# Editing an antibody against an E. coli HsdM methyltransferase

The target is an HsdM family class I SAM-dependent methyltransferase from Escherichia coli, possibly a single domain of it: TKYDFILTNPPFGKKSGWDNIHIDTHYKGPNLDYYFLEHVIDSLAVNGKAAIILPERFLYDVSKECITLKDKIFQNYNLDCILSIPSGALLPYTAVKLCILFISNPGPTDRIFFYNLNNGEKYSRTNLSLINI

The starting antibody Fv, numbered sequentially along each chain, is: VH: EVQLVESGGGLVQPGGSLRLSCAASGFTDSLFIIHWVRQAPGKGLEWVASILWYNGEKYYADSVKGRFTISADTSKNTAYLQMNSLRAEDTAVYYCARVNILLVYRGFDYWGQGTLVTVSS VL: DIQMTQSPSSLSASVGDRVTITCRASQSISVLLAWYQQKPGKAPKLLIYSASSLQSGVPSRFSGSRSGTDFTLTISSLQPEDFATYYCQQISSAVTWTFGQGTKVEIK

Co-folded model of the target and the binder:
């Protein structure tokens, strides 16, 4: 089934705790959040848009499975924007440093807008960056 | 026109200090890592330190840990390497280099020209 | 720690020769290896990333390959501008970066 809009905050952690998941993806790594990321992009209709919350480590994860997933996204979808969320913004729910990816179908990804939100102690000026792929 | 330019190298006595600068120009993004890589005369390349530009995380090679400090001034688009307690084996050309954090697996795509540090009595 | 053993340390070759340089990782690094060219007095220049992907602007006579933990840089027909020192670099750790000791390619 294809969707025009997807908004999700997927479960994080290791896939081993989710043995009964029946999601047909090409991602074969251990990270549950990356499984859901691939499912999200596979579920986008043409001109579909998604926002997905992920651990910020995704940005610099060099595992083979993450690189494959990043390449799939950059080649076939438009990673429009990355929003870096201030540390501790979702306490006590999680202490994990998070970002939000905004993805649209179709790609490719040429330019990514990066917004780095400051923490609330120093009322933020949004730091905007334009990243070429 | 993307450029990295190192400066601040020179002659210094053992035990002395020196601060290197790496000025970035032509870059408009903040999702990159700045590295310092050094090369002793006639020797190979050795990674020294790294800083993630957007969040300030820092990493050091064991050979320099406790003596060198990497930093950045984002308002000046400049990274620094503060080198303290210098030793003869720190004599090298020091390069700065960068990589896009999303594409770190693609290696170091921009390098400066290098600046020479000589530690000698 | 991951060690990169590069061989040979130097070689002599003539223009037109096929040149092969090898880099061995002490443990699996998947395809996370880059090759650099460095000419005297210049900064290194990236040639190959991800073991076999050619960097933009690099001539097609350069190629890279992998067999397990053995990585190879090949220059199919050596040109005068290719006399330089070549380094491999592992990138399997996002926070540590290990270079091979280098291979100097000299004119015969």

All structures and binding effects here are predictions rather than measurements, and may be mistaken.

## Heavy-chain D29G/L31I/Y54F/V104S

D29G/L31I/Y54F/V104S is predicted to improve binding and becomes the best design so far. In CDR-H1, I31 keeps the leucine's contact with target F114 and adds S129 and I131, while G29 lets go of S129. In CDR-H2, F54 trades hydrogen bonds to target E56 and N116, and packing on F114, for contact with Y60. S104 in CDR-H3 only grazes target Y60 and V62. The broader packing of I31 may outweigh these losses, though no edit is isolated.

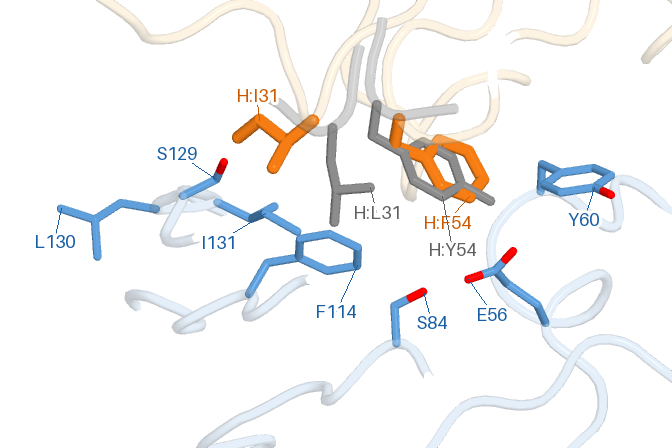
Heavy-chain Y54F and L31I near target E56, Y60, F114 and I131, with old side chains gray, new ones orange and target residues blue. Dashes in these pictures mark polar contacts in a single prediction; the text goes by what most predictions agree on, which may be fewer bonds.

## Heavy-chain S30A/L103I/Y105R, light-chain S93T

Heavy-chain S30A/L103I/Y105R with light-chain S93T is predicted to impair binding, and the pose shifts. Lacking a hydroxyl, A30 loses the hydrogen bond to target S129, and I103 moves from target F74 to I133. R105 forms a salt bridge with target D71, apparently too little compensation. Light-chain position 93 still makes no steady contact.

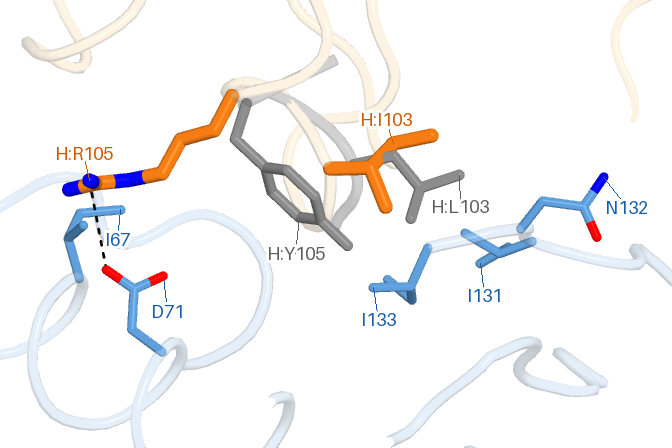
Heavy-chain Y105R and L103I near target I67, D71 and I133, with the old binder laid onto the new pose.

## Heavy-chain I31L/S104V, light-chain A94P

Predicted binding is essentially unchanged by heavy-chain I31L/S104V with light-chain A94P, so these edits are dropped. L31 keeps target F114 and I131 but loses S129, while V104 and light-chain P94 merely brush target Y60 and V62. Backbone hydrogen bonds gained elsewhere may offset lost packing.

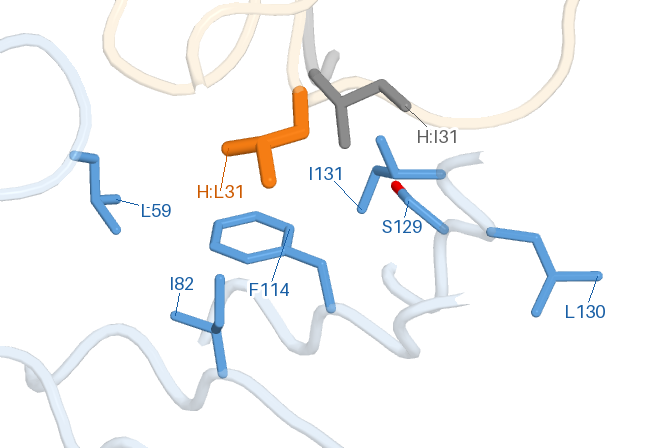
Heavy-chain I31L near target F114, S129 and I131.

## Heavy-chain N100D/L102T, light-chain S93G

Heavy-chain N100D/L102T plus light-chain S93G is predicted to impair binding severely, leaving no reliable pose. In the best design so far, heavy-chain N100 hydrogen-bonds to the backbone of target N132, and L102 nestles among target L59, F74, I82 and I131. Small, polar threonine probably suits that hydrophobic patch poorly.

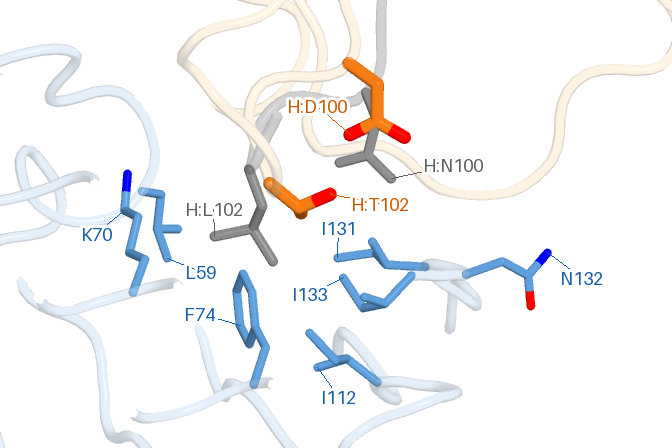
Heavy-chain L102T and N100D near target L59, F74, I131 and N132.

## Heavy-chain S30Y/I31Y/F54N/S104L

With S30Y/I31Y/F54N/S104L, the prediction is sharply impaired binding and an uncertain placement. Bulky tyrosines replace the residues lying against target F114, S129 and I131, and asparagine removes the ring that rests on target E56 and Y60. Crowding or lost packing could be responsible.

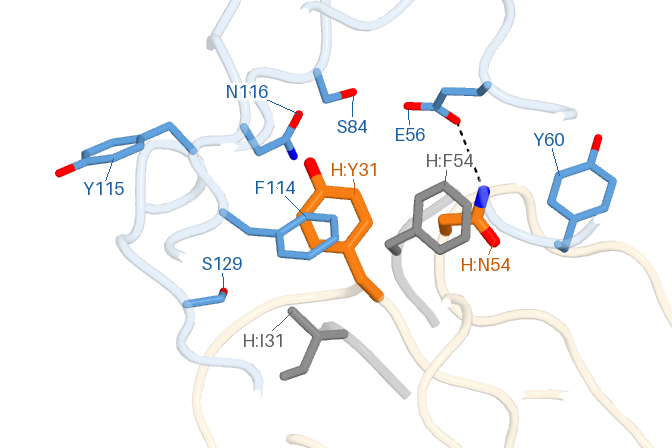
Heavy-chain I31Y and F54N near target E56, Y60, F114 and S129.

## Heavy-chain I31W/N55Q/E57Y/S104L

I31W/N55Q/E57Y/S104L is predicted to impair binding. W31 reaches target L59 and S84 but gives up I131. Heavy-chain Q55, Y57 and L104 all press on target Y60, which their predecessors hardly touched, while F54 loses it. The larger side chains may displace a better arrangement.

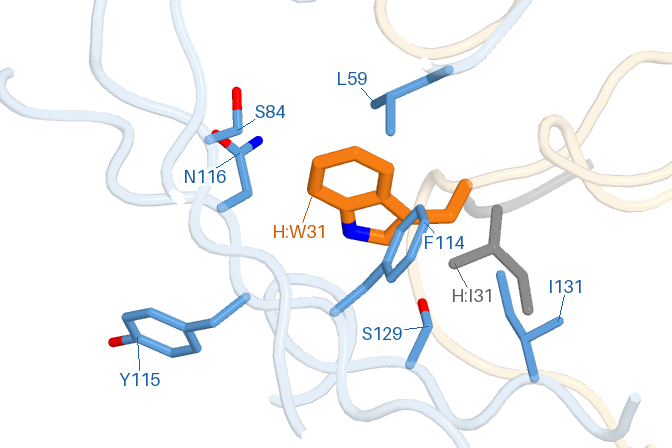
Heavy-chain I31W near target L59, S84, F114 and I131.

## Heavy-chain N55Y/L102Q/Y105I, light-chain L32M

Combining heavy-chain N55Y/L102Q/Y105I with light-chain L32M is predicted to impair binding greatly, and no dependable pose emerges. Glutamine puts a polar amide where L102 meets hydrophobic target residues, and isoleucine cannot reproduce the Y105 hydrogen bond to target D71. Either could be costly.

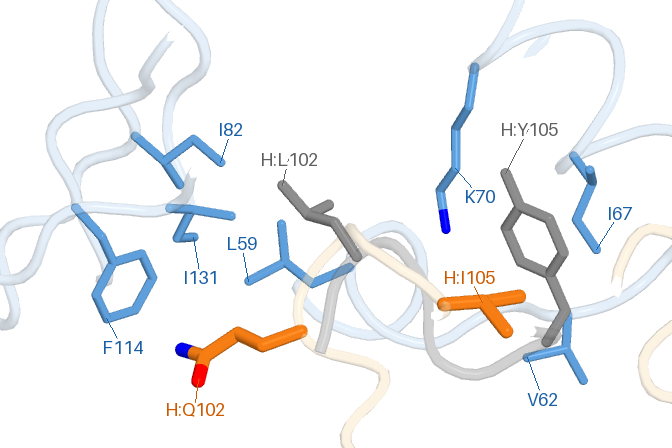
Heavy-chain L102Q and Y105I near target L59, I67, I82 and I131.

## Heavy-chain I101L/S104T, light-chain L32F

Heavy-chain I101L/S104T with light-chain L32F makes little difference to predicted binding and is not kept. L101 adds target L59 to its Y60 contact, T104 settles on target V62, and light-chain F32 moves from target V62 to I67. These positions seem to tolerate modest changes in shape.

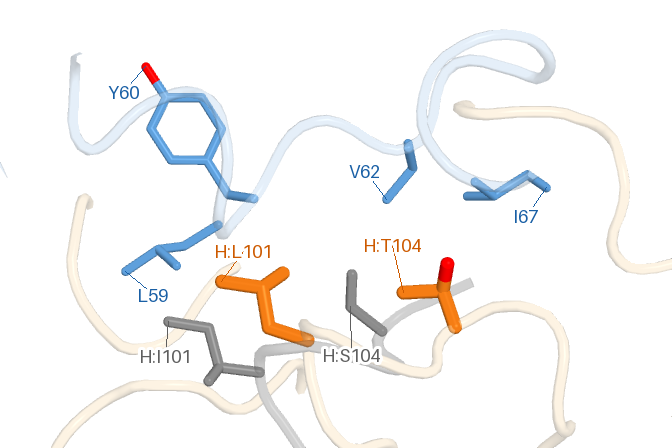
Heavy-chain I101L and S104T near target L59, Y60 and V62.

## Heavy-chain N55D/L102P/Y105L, light-chain S30D

Heavy-chain N55D/L102P/Y105L and light-chain S30D together are predicted to impair binding drastically, with no trustworthy pose. Proline shortens the hydrophobic reach of position 102 and constrains the CDR-H3 backbone, while L105 has no hydroxyl to offer target D71. The two new negative charges may also contribute.

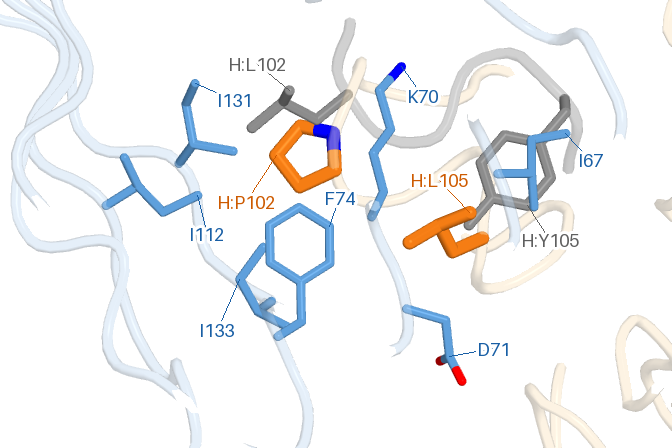
Heavy-chain L102P and Y105L near target I67, D71, F74 and I131.

## Heavy-chain N100D/I101V, light-chain S30D

Heavy-chain N100D/I101V with light-chain S30D is predicted to impair binding and shifts the pose. D100 loses the hydrogen bond to the backbone of target N132, plausibly because aspartate lacks asparagine's donor group. V101 retains target Y60, heavy-chain I31 loses target I131, and light-chain D30 remains peripheral.

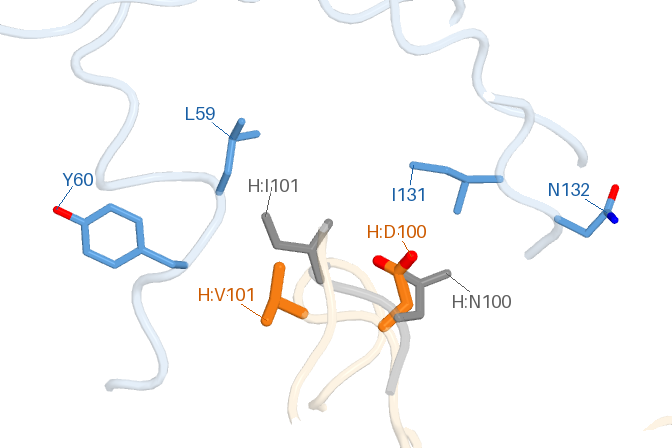
Heavy-chain I101V and N100D near target L59, Y60, I131 and N132.

## Heavy-chain S30D/I34M/L52I/N100D

Impaired binding is predicted for S30D/I34M/L52I/N100D. D30 still holds target S129, through a backbone hydrogen bond, I52 keeps target Y60, and M34 stays off the interface. The clearest loss is again the bond from position 100 to target N132, strengthening the suspicion that a donor belongs there.

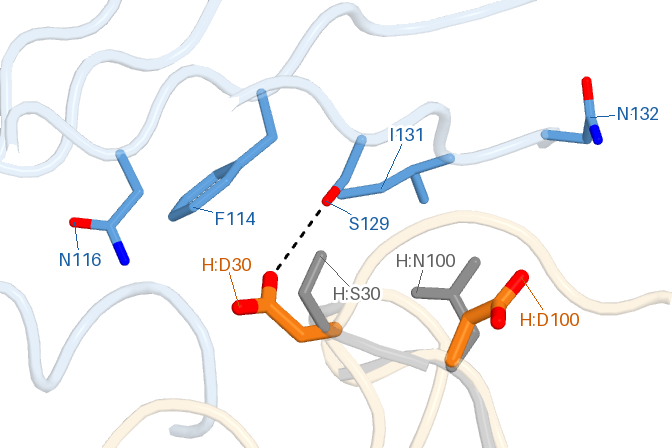
Heavy-chain S30D and N100D near target S129, I131 and N132.

## Heavy-chain I31L/F54S/Y105R

I31L/F54S/Y105R is predicted to impair binding heavily, and the complex cannot be placed with confidence. I31L appeared earlier in a neutral variant, so suspicion falls on the other edits. Serine removes the ring lying against target E56 and Y60, and arginine changes the residue facing target I67 and D71.

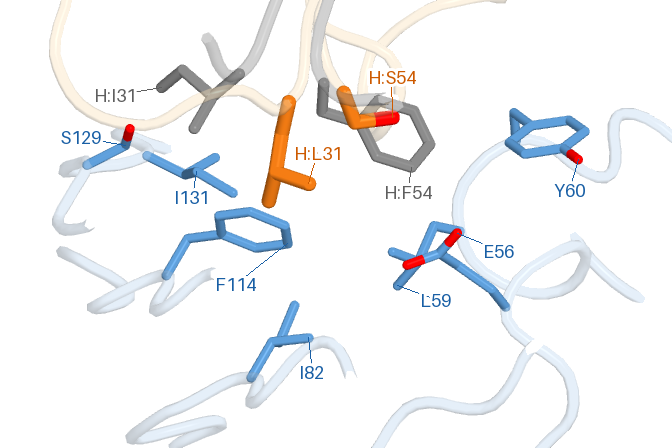
Heavy-chain I31L and F54S near target E56, Y60 and F114, with the variant laid onto the earlier design's pose.

## Heavy-chain N100R/L103F/S104P

N100R/L103F/S104P is predicted to improve binding greatly, making it the best design so far. R100, a hydrogen-bond donor, preserves the link to the backbone of target N132. F103 spans target F74 and I133, where leucine reached only F74. P104 packs against target Y60 and V62 and may stiffen the loop.

In CDR-H2, heavy-chain F54, N55 and E57 gain hydrogen bonds to target N116, E56 and Y60, respectively. Heavy-chain Y105 loses its bond to target D71, which therefore appears dispensable. The three edits share the credit.

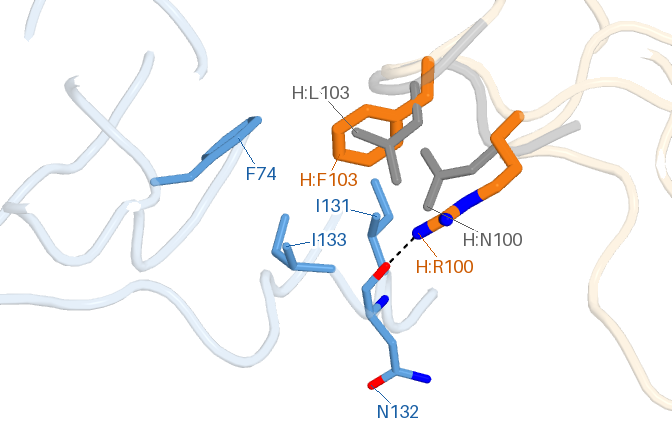
Heavy-chain L103F and N100R near target F74, N132 and I133.

## Heavy-chain L52V/I101V, light-chain V31N/A94I

Heavy-chain L52V/I101V with light-chain V31N/A94I is predicted to improve binding and is carried forward. V52 and light-chain I94 maintain contact with target Y60, V101 now packs on it rather than grazing it, and light-chain N31 makes no steady contact. The smaller valines may let CDR-H2 settle closer, as heavy-chain F54 gains target L59 and S84, and N55 hydrogen-bonds to Y60. I101V also appeared in a poorer variant, so its own contribution is unclear.

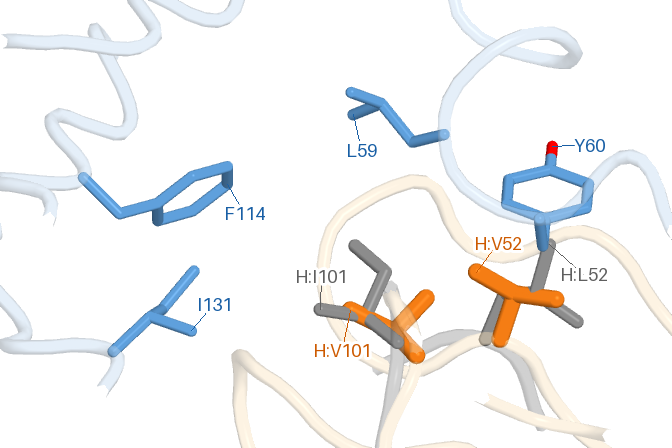
Heavy-chain I101V and L52V near target L59 and Y60.

## Heavy-chain F54Y/F103D/Y105F

For F54Y/F103D/Y105F, binding is predicted to be badly impaired, with no credible pose. Aspartate puts a charge where F103 covers hydrophobic target F74 and I133, the likeliest cause. The other edits only add or remove a hydroxyl, although F54 is by now closely surrounded.

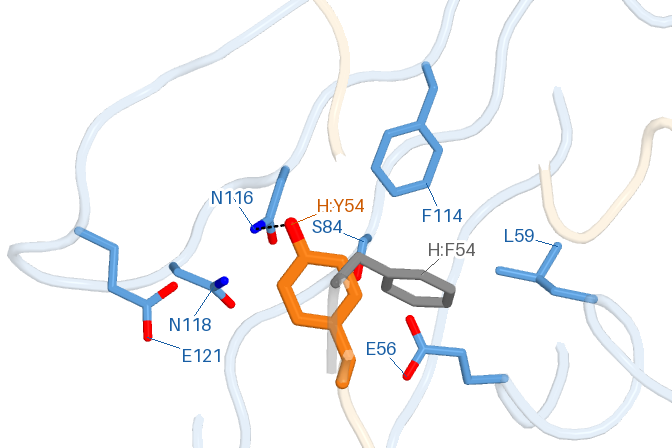
Heavy-chain F54Y near target E56, L59, S84 and F114.

## Heavy-chain S30G/I33L/L102F, light-chain S92A

Heavy-chain S30G/I33L/L102F plus light-chain S92A is predicted to impair binding substantially. F102 reaches target F74, L79 and I112, but loses I131 and a backbone hydrogen bond to K70, suggesting that the ring is too large to sit as leucine does. G30 forfeits the hydrogen bond to target S129, and heavy-chain P104 slips off target Y60. The other edited positions are marginal contacts.

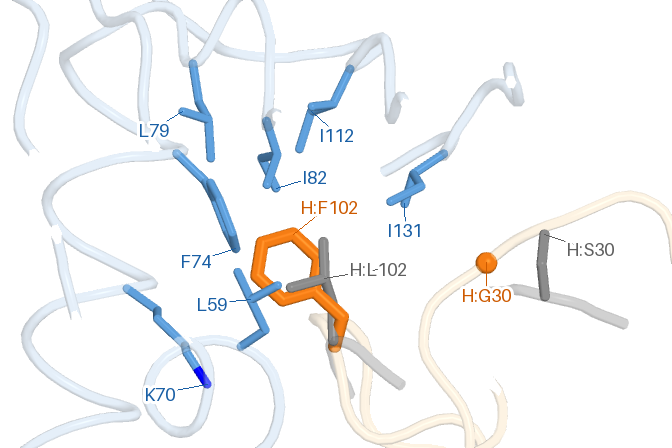
Heavy-chain L102F and S30G near target K70, F74, L79 and I131.

## What this target wants from a binder

The best design overall carries heavy-chain D29G/L31I/L52V/Y54F/N100R/I101V/L103F/V104P and light-chain V31N/A94I. It is predicted to bind far better than the start, with a confidently modelled interface.

Its sequence is: VH: EVQLVESGGGLVQPGGSLRLSCAASGFTGSIFIIHWVRQAPGKGLEWVASIVWFNGEKYYADSVKGRFTISADTSKNTAYLQMNSLRAEDTAVYYCARVRVLFPYRGFDYWGQGTLVTVSS VL: DIQMTQSPSSLSASVGDRVTITCRASQSISNLLAWYQQKPGKAPKLLIYSASSLQSGVPSRFSGSRSGTDFTLTISSLQPEDFATYYCQQISSIVTWTFGQGTKVEIK

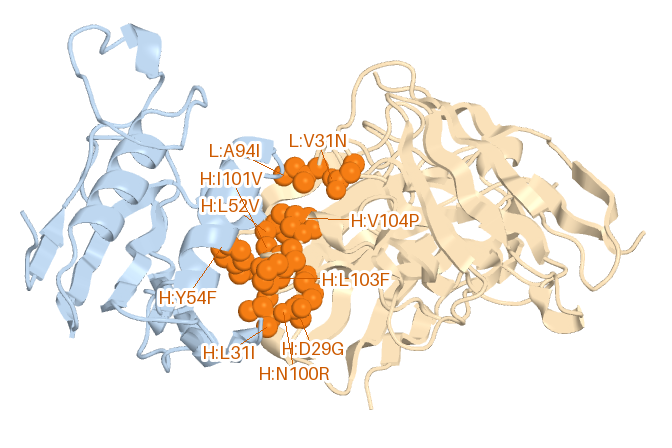
The final complex, with the target pale blue, the binder pale orange and side chains that differ from the start as orange spheres.

The predictions favor a hydrophobic heavy-chain CDR-H3: L102 against target L59, I82 and I131, F103 across target F74 and I133, and Y105 on target I67. Compact heavy-chain V52, V101 and P104, with light-chain I94, surround target Y60. Heavy-chain F54 supplies an aromatic ring among target E56, L59, Y60, S84 and F114, while a medium-sized aliphatic residue at 31 covers target F114 and I131.

Favored polar contacts run from heavy-chain S30 to target S129, from a donor at 100 to the target N132 backbone, and from N55 and E57 to target E56, R57 and Y60.

On the heavy chain, the predictions discourage replacing L102 or Y105, aspartate at 100 or 103, small polar residues at 54, and bulky aromatics at 31. Because the edits always come in groups, each of these preferences is an inference.